The target is a Holliday junction resolvase from Bacilli, an enzyme that cuts four-way DNA junctions. Its site comprises the N-terminal strand, a neighbouring helix and the loop after that helix.

Target sequence: MIELTIPGDYHGQGRPRTVTNKFTHKTSTYNPNAKEKKDMQKLIRFMTHEKPFRGAISVNLTIYRKMQNSLSKKEREAKEKGIIRPTVKPDLDNKIKLILDAMNGIVWEDDNQIVELNAKEFYSDDPRIEAKIFELDEVIP

Starting design, an 86-residue minibinder: QTIVAQPIELKNGDLLYVSFRSPEGSVKVARNALEEIKKLAEKGELDASDVNDPKFIEPLRKVAEKYGLEADFMLMAGGKFIPLNQ

A model of the two together, with the target as the first chain:
Amino acid sequence: MIELTIPGDYHGQGRPRTVTNKFTHKTSTYNPNAKEKKDMQKLIRFMTHEKPFRGAISVNLTIYRKMQNSLSKKEREAKEKGIIRPTVKPDLDNKIKLILDAMNGIVWEDDNQIVELNAKEFYSDDPRIEAKIFELDEVIP
Amino acid sequence: QTIVAQPIELKNGDLLYVSFRSPEGSVKVARNALEEIKKLAEKGELDASDVNDPKFIEPLRKVAEKYGLEADFMLMAGGKFIPLNQ
């Protein structure tokens, strides 16, 4: 079992952008979330020294989004209690994709090993990702 | 083998990344060891003024030894990741 906390407020968003060189008239496409992936991979490699999982795995994510500075007392309390959840961009699925892409080839060999995936997002004054990864026991009692 | 890894905020605002490995596979033991490191940090008993000073890393190694854990430590300071020598 691996239980990791990755500090920071990661967005996972980065649409491919098309830019046209005005001198050559050629277009190119780039993805700005590559830096977030690289930074996350650096932490993951440090935090894990084990060989990648090779069997069926469960991946459980809790993502804590940074709380806004300017909130009413009532709204802040509701967010702290988890009553108000993030329903704004960047989308949760973009964050999931970033996290899975960053762990692929480090924590597990291939994403096809993921047979259970759970993800939740909350607000927090301590923005972070909490991840729990473990191999499923396939022994029948 | 079980791995539990977390950042711990030091009094000066730097982050100490702690990765504990439990050969017996106990998450609870690793979490208890992490809570002890957090208490040291809260009391200001982890002085990050010189990370190469044995006085900085020795308390961390003693906690790992007390709980029978393998450990790795890294300091994040000024946007840099500084692996601590074991």

All structures and outcomes here are computed predictions, and none comes from an experiment. Each variant is built on and compared with the current lead, initially the starting design.

## Variant 1

Binder V4 touches target E3, D72 and M74 meet target F46, and F81 rests on target K42 and L43. True or false: V4->I, D72->E, M74->L and F81->K together weaken predicted binding?

True, and greatly. No reliable complex emerges. Lysine may be repelled by target K42, though any of the changes could contribute.

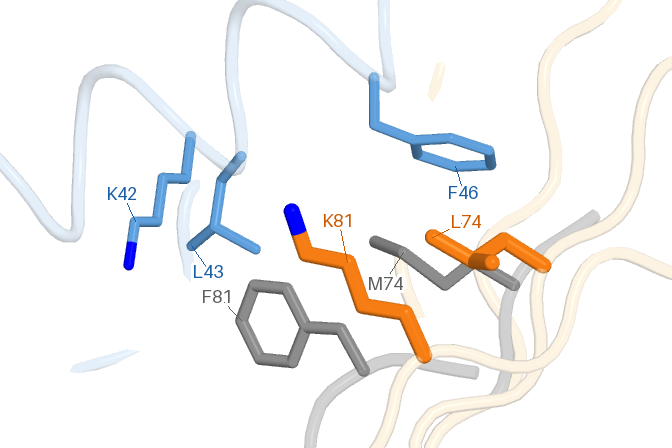
Binder changes F81->K and M74->L, old side chains gray and new orange, with target K42, L43 and F46 in blue. Each close-up shows one of several predicted models, with close polar atoms joined by dashes; the description keeps to bonds found in a majority of the models.

## Variant 2

Binder V4, A5 and P7 line the target strand, while L15 grazes target P7. Which way does binding move with V4->R, A5->L, P7->W and L15->T?

Sharply downward, in the prediction. The binder's placement becomes uncertain, perhaps because bulkier side chains crowd the paired strands.

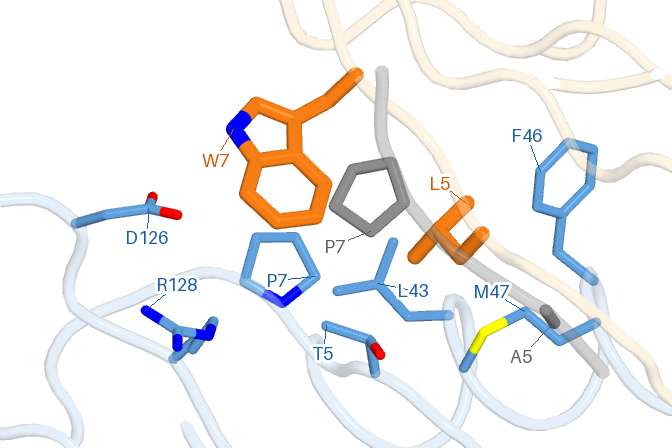
A5->L and P7->W near target T5, P7, L43, F46 and M47.

## Variant 3

Binder P7 sits against target T5 and P7, while M74 and F81 cover the target helix. How do P7->I, M74->L and F81->K affect recognition?

Predicted recognition suffers badly, with no dependable arrangement. M74->L and F81->K recur from variant 1, making them suspects without clearing P7->I.

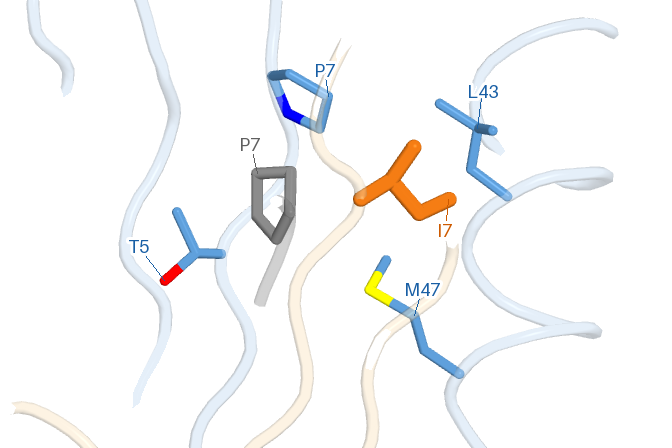
P7->I beside target T5, P7, L43 and M47.

## Variant 4

Binder V4 touches target E3, A5 and S19 contact target M47, and F73 brushes target F46. Do V4->I, A5->M, S19->H and F73->L reduce affinity?

Yes, computed affinity falls steeply. New contacts cannot be assigned, but space around target M47 may be too tight for methionine and histidine.

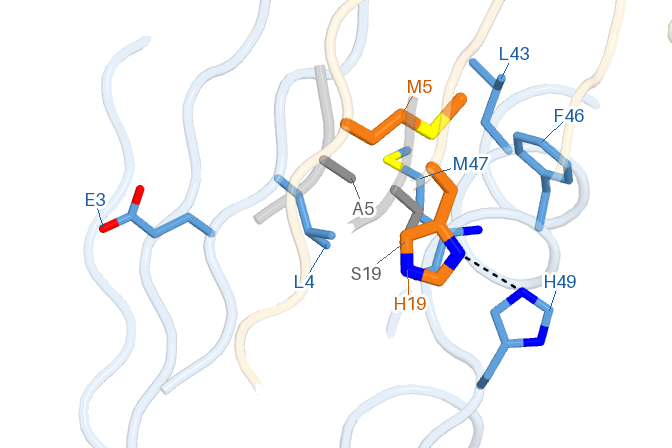
A5->M and S19->H with target E3, L4, F46 and M47.

## Variant 5

Binder V4 lies against target E3, and M74 against target F46. What happens to binding with V4->R and M74->L?

It is predicted to drop heavily. Arginine could in principle pair with target E3, yet no convincing complex forms. Valine's preference for strands or methionine's flexibility may matter more.

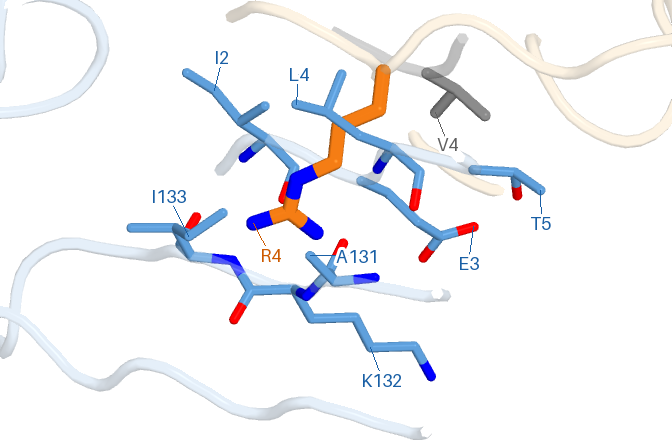
V4->R, laid onto the earlier design's pose, near target E3, T5 and K132.

## Variant 6

Binder D72 touches target F46 and hydrogen-bonds to target H49. Binder F73 skims target F46, and L34 has no lasting contact. True or false: L34->M, D72->L and F73->L loosen binding?

False; predicted binding is tighter, and this becomes the current lead. L72 gives up the hydrogen bond but still contacts target F46 and H49, while M34 and L73 gain no contacts. Leucine plausibly suits this aromatic patch better than aspartate, whose charge is costly to shield from water.

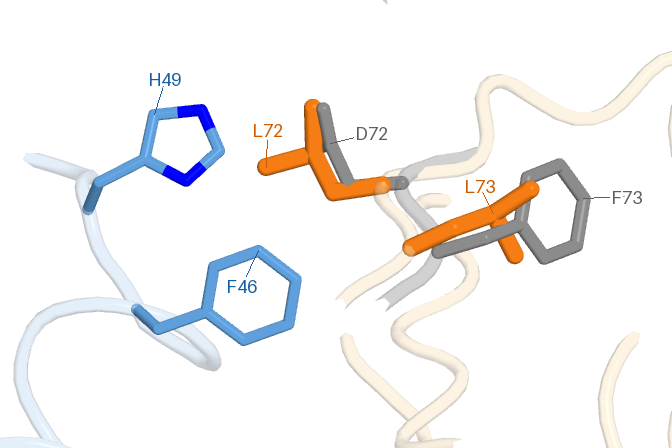
D72->L and F73->L beside target F46 and H49.

## Variant 7

Binder L15 grazes target P7, S19 hydrogen-bonds to target M47's backbone, and R31 forms a salt bridge with target E3. In which direction do L15->A, S19->Y and R31->L shift binding?

Far downward, by prediction, leaving no trustworthy placement. Leucine cannot keep the salt bridge, and tyrosine may not fit serine's space.

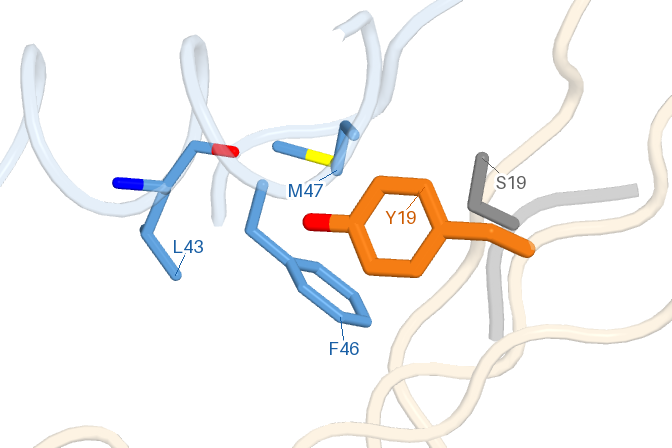
S19->Y, laid onto the earlier design's pose, with target L43, F46 and M47.

## Variant 8

Binder Q1 touches target E50 and bonds backbone to backbone with target M1, which binder V27 also contacts. What do Q1->H and V27->H do to recognition?

Modelled recognition suffers. H1 keeps the backbone bond but loses target E50, while H27 retains target M1 and adds a hydrogen bond to target E3. That bond may not repay the lost packing or the cost of burying a polar ring.

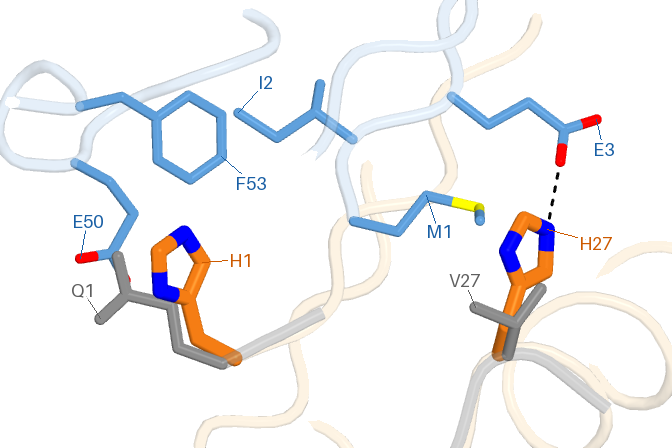
Q1->H and V27->H with target M1, E3 and E50.

## Variant 9

In the current lead, V4 and L15 only brush target E3 and P7, respectively. Do V4->A and L15->V lower affinity?

Yes, predicted affinity plunges, and the docking is uncertain. Such light contacts do not explain this; the residues may support the binder's own sheet.

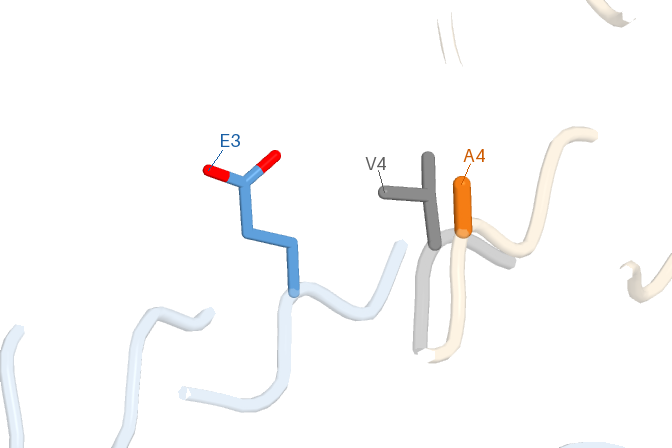
V4->A beside target E3.

## Variant 10

Binder Q6 touches target T5, and F81 touches target K42 and L43. What becomes of binding with Q6->H and F81->Y?

It is expected to rise, and both changes carry forward. H6 hydrogen-bonds to target E3 and T5 and contacts target L4. Y81 keeps only target K42, while binder Y17 gains a bond to target T5's backbone. Histidine's fuller engagement of the strand is a likely, though unisolated, cause.

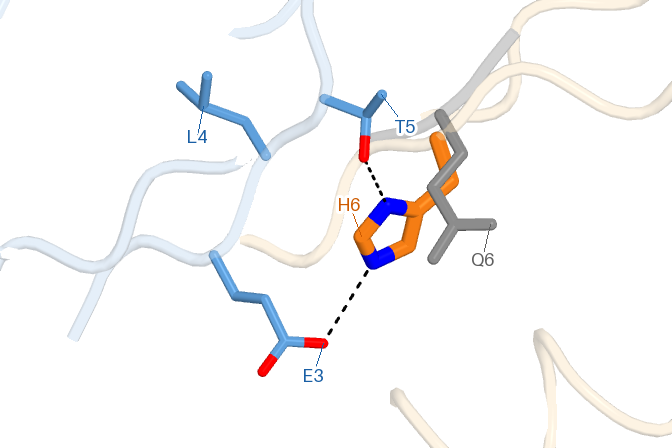
Q6->H against target E3, L4 and T5.

## Variant 11

Binder H6 and R31 both engage target E3. True or false: H6->V with R31->E weakens binding?

True; computed binding is much weaker, with no settled complex. Valine cannot make histidine's side-chain hydrogen bonds, and glutamate probably repels target E3, despite the positive target K132 nearby.

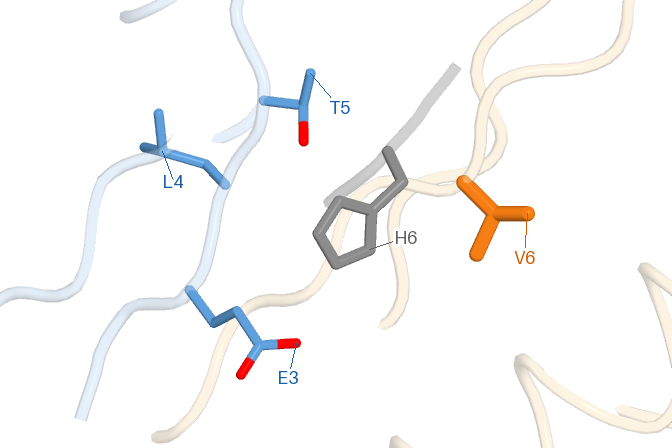
H6->V, laid onto the earlier design's pose, with target E3, L4 and T5.

## Variant 12

Binder Y17 contacts target T5, L43 and M47; L72 meets target F46, and Y81 target K42. Which way do Y17->L, L72->V and Y81->F move binding?

Neither way appreciably, as modelled, so the current lead stays. L17 loses the bond to target T5 and lies on target F46 and M47. V72 touches target F46 and H49, F81 regains target L43, and binder S19 gains a hydrogen bond to target H49. Gains and losses may cancel.

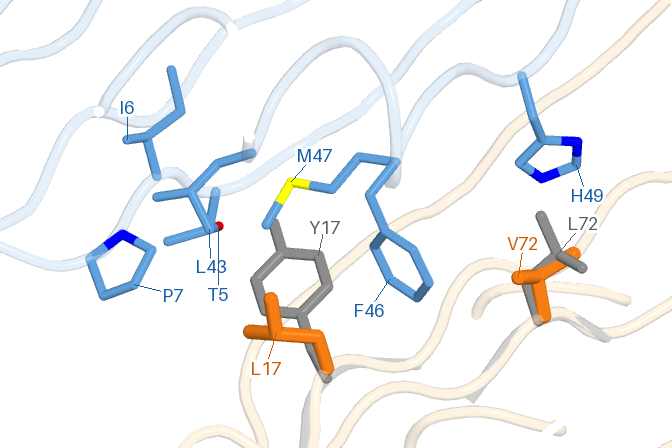
Y17->L and L72->V with target T5, L43, F46, M47 and H49.

## Variant 13

Binder Y17 still bonds to target T5's backbone, T2 grazes target M1, and binder V63 and E65 lack steady contacts. How does recognition respond to T2->V, Y17->I, V63->I and E65->K?

Predicted recognition improves, making this the current lead. I17 settles on target F46 and M47 without the hydrogen bond, the other changes add no contacts, and binder V27 eases off target M1. Leucine reaches the same pair in variant 12 without a net gain, so the benefit may reflect isoleucine's shape, its preference for strands, or the accompanying changes.

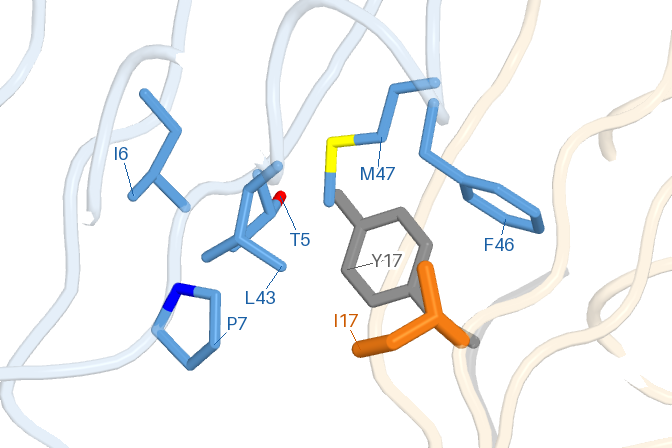
Y17->I with target T5, L43, F46 and M47.

## Variant 14

Binder L15 touches target P7, S19 target M47, and L72 target F46 and H49, while L73 skims target F46. Do L15->F, S19->D, L72->F and L73->H cost affinity?

Yes, a great deal of predicted affinity, and the interface is unresolved. Aspartate may be a poor partner for target M47's backbone, and the new rings may crowd their neighbours.

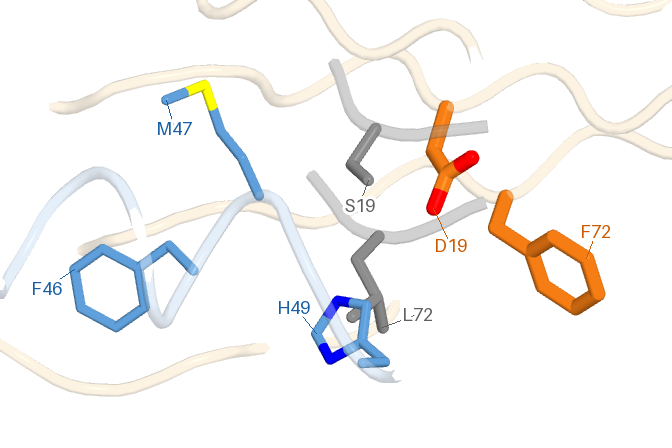
S19->D and L72->F beside target F46, M47 and H49.

## Variant 15

Binder P7 rests on target T5 and P7, and L72 on target F46 and H49. What happens to binding with P7->A and L72->D?

It is predicted to fall sharply. A7 gains a backbone bond to target T5, and binder I17 and V27 pick up target L43 and M1, respectively. However, D72 loses target H49, and binder H6 loses target E3 and L4. The returning charge probably hurts, consistent with variant 6, and proline may help position H6.

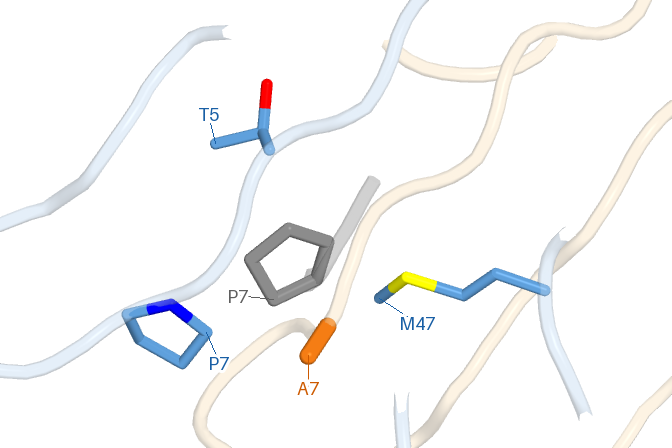
P7->A near target T5, P7 and M47.

## Variant 16

Binder A5 and I17 contact target M47, R21 forms a salt bridge with target E50, and V27 brushes target M1 and E3. True or false: A5->K, I17->M, R21->Y and V27->R loosen binding?

True; modelled binding is far weaker, with no credible placement. Lysine may overfill alanine's space, and tyrosine cannot preserve the salt bridge.

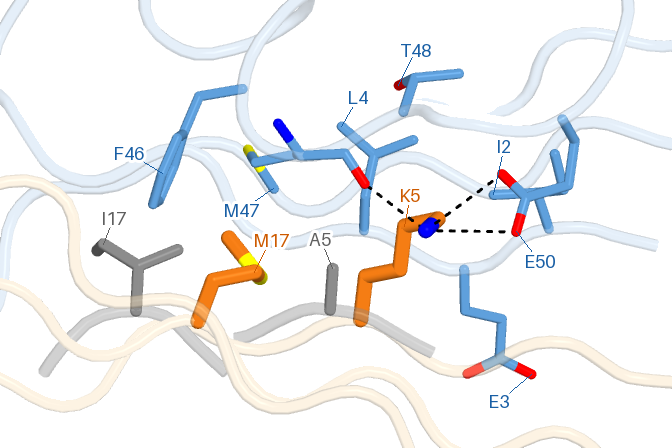
A5->K and I17->M with target E3, L4, F46 and M47.

## Variant 17

The backbones of binder I3 and A5 pair with target M1, E3 and T5, and binder P7 meets target P7. Where do I3->N, A5->I and P7->M take binding?

Steeply downward, in the prediction, with contacts too uncertain to read. Polar asparagine may forfeit isoleucine's packing against target I2 and T48, while a larger residue at binder position 5 may again obstruct pairing.

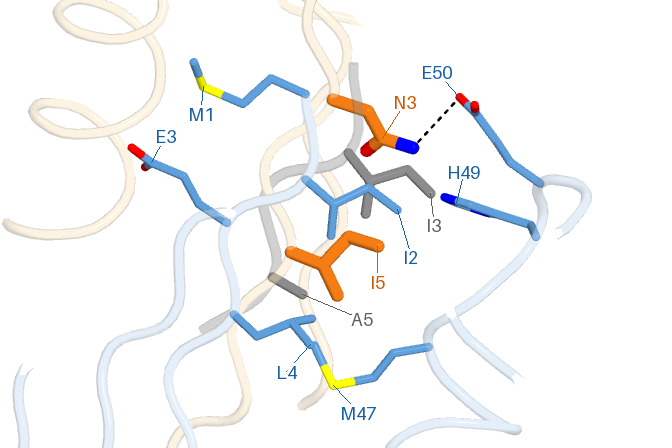
I3->N and A5->I with target M1, I2, E3, M47 and E50.

## What the target asks of a binder

Variant 13 is the best design overall, with far better predicted binding than the start. It carries T2->V, Q6->H, Y17->I, L34->M, V63->I, E65->K, D72->L, F73->L and F81->Y.

Final sequence: QVIVAHPIELKNGDLLIVSFRSPEGSVKVARNAMEEIKKLAEKGELDASDVNDPKFIEPLRKIAKKYGLEALLMLMAGGKYIPLNQ

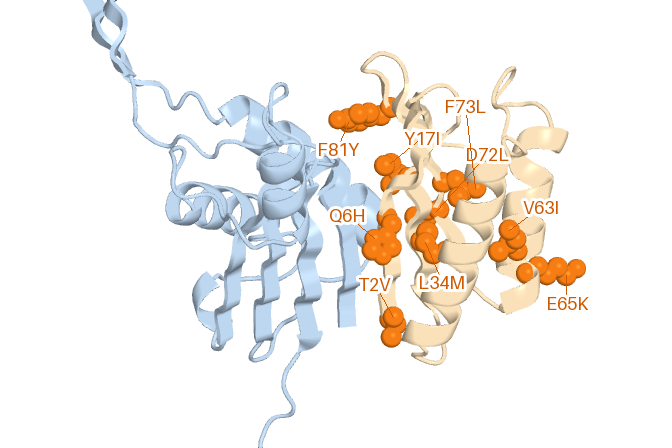
The final complex, target pale blue and binder pale orange, with side chains that differ from the start as orange spheres.

Because changes always come in groups, individual preferences remain inferences. The predictions favor a binder strand paired with target M1, E3 and T5, carrying hydrophobic I3, small A5, hydrogen-bonding H6 and rigid P7. They favor nonpolar binder I17, L72 and M74 over the target's F46 and M47 patch, with small, polar S19 reaching the target backbone. At the rim, they favor arginines at binder positions 21 and 31 opposite target E50 and E3, and an aromatic residue at 81 against target K42.

They disfavor bulk at binder positions 5 and 19, negative charge at 31 or 72, lysine at 81, and replacing binder V4 or L15, however light their contacts appear.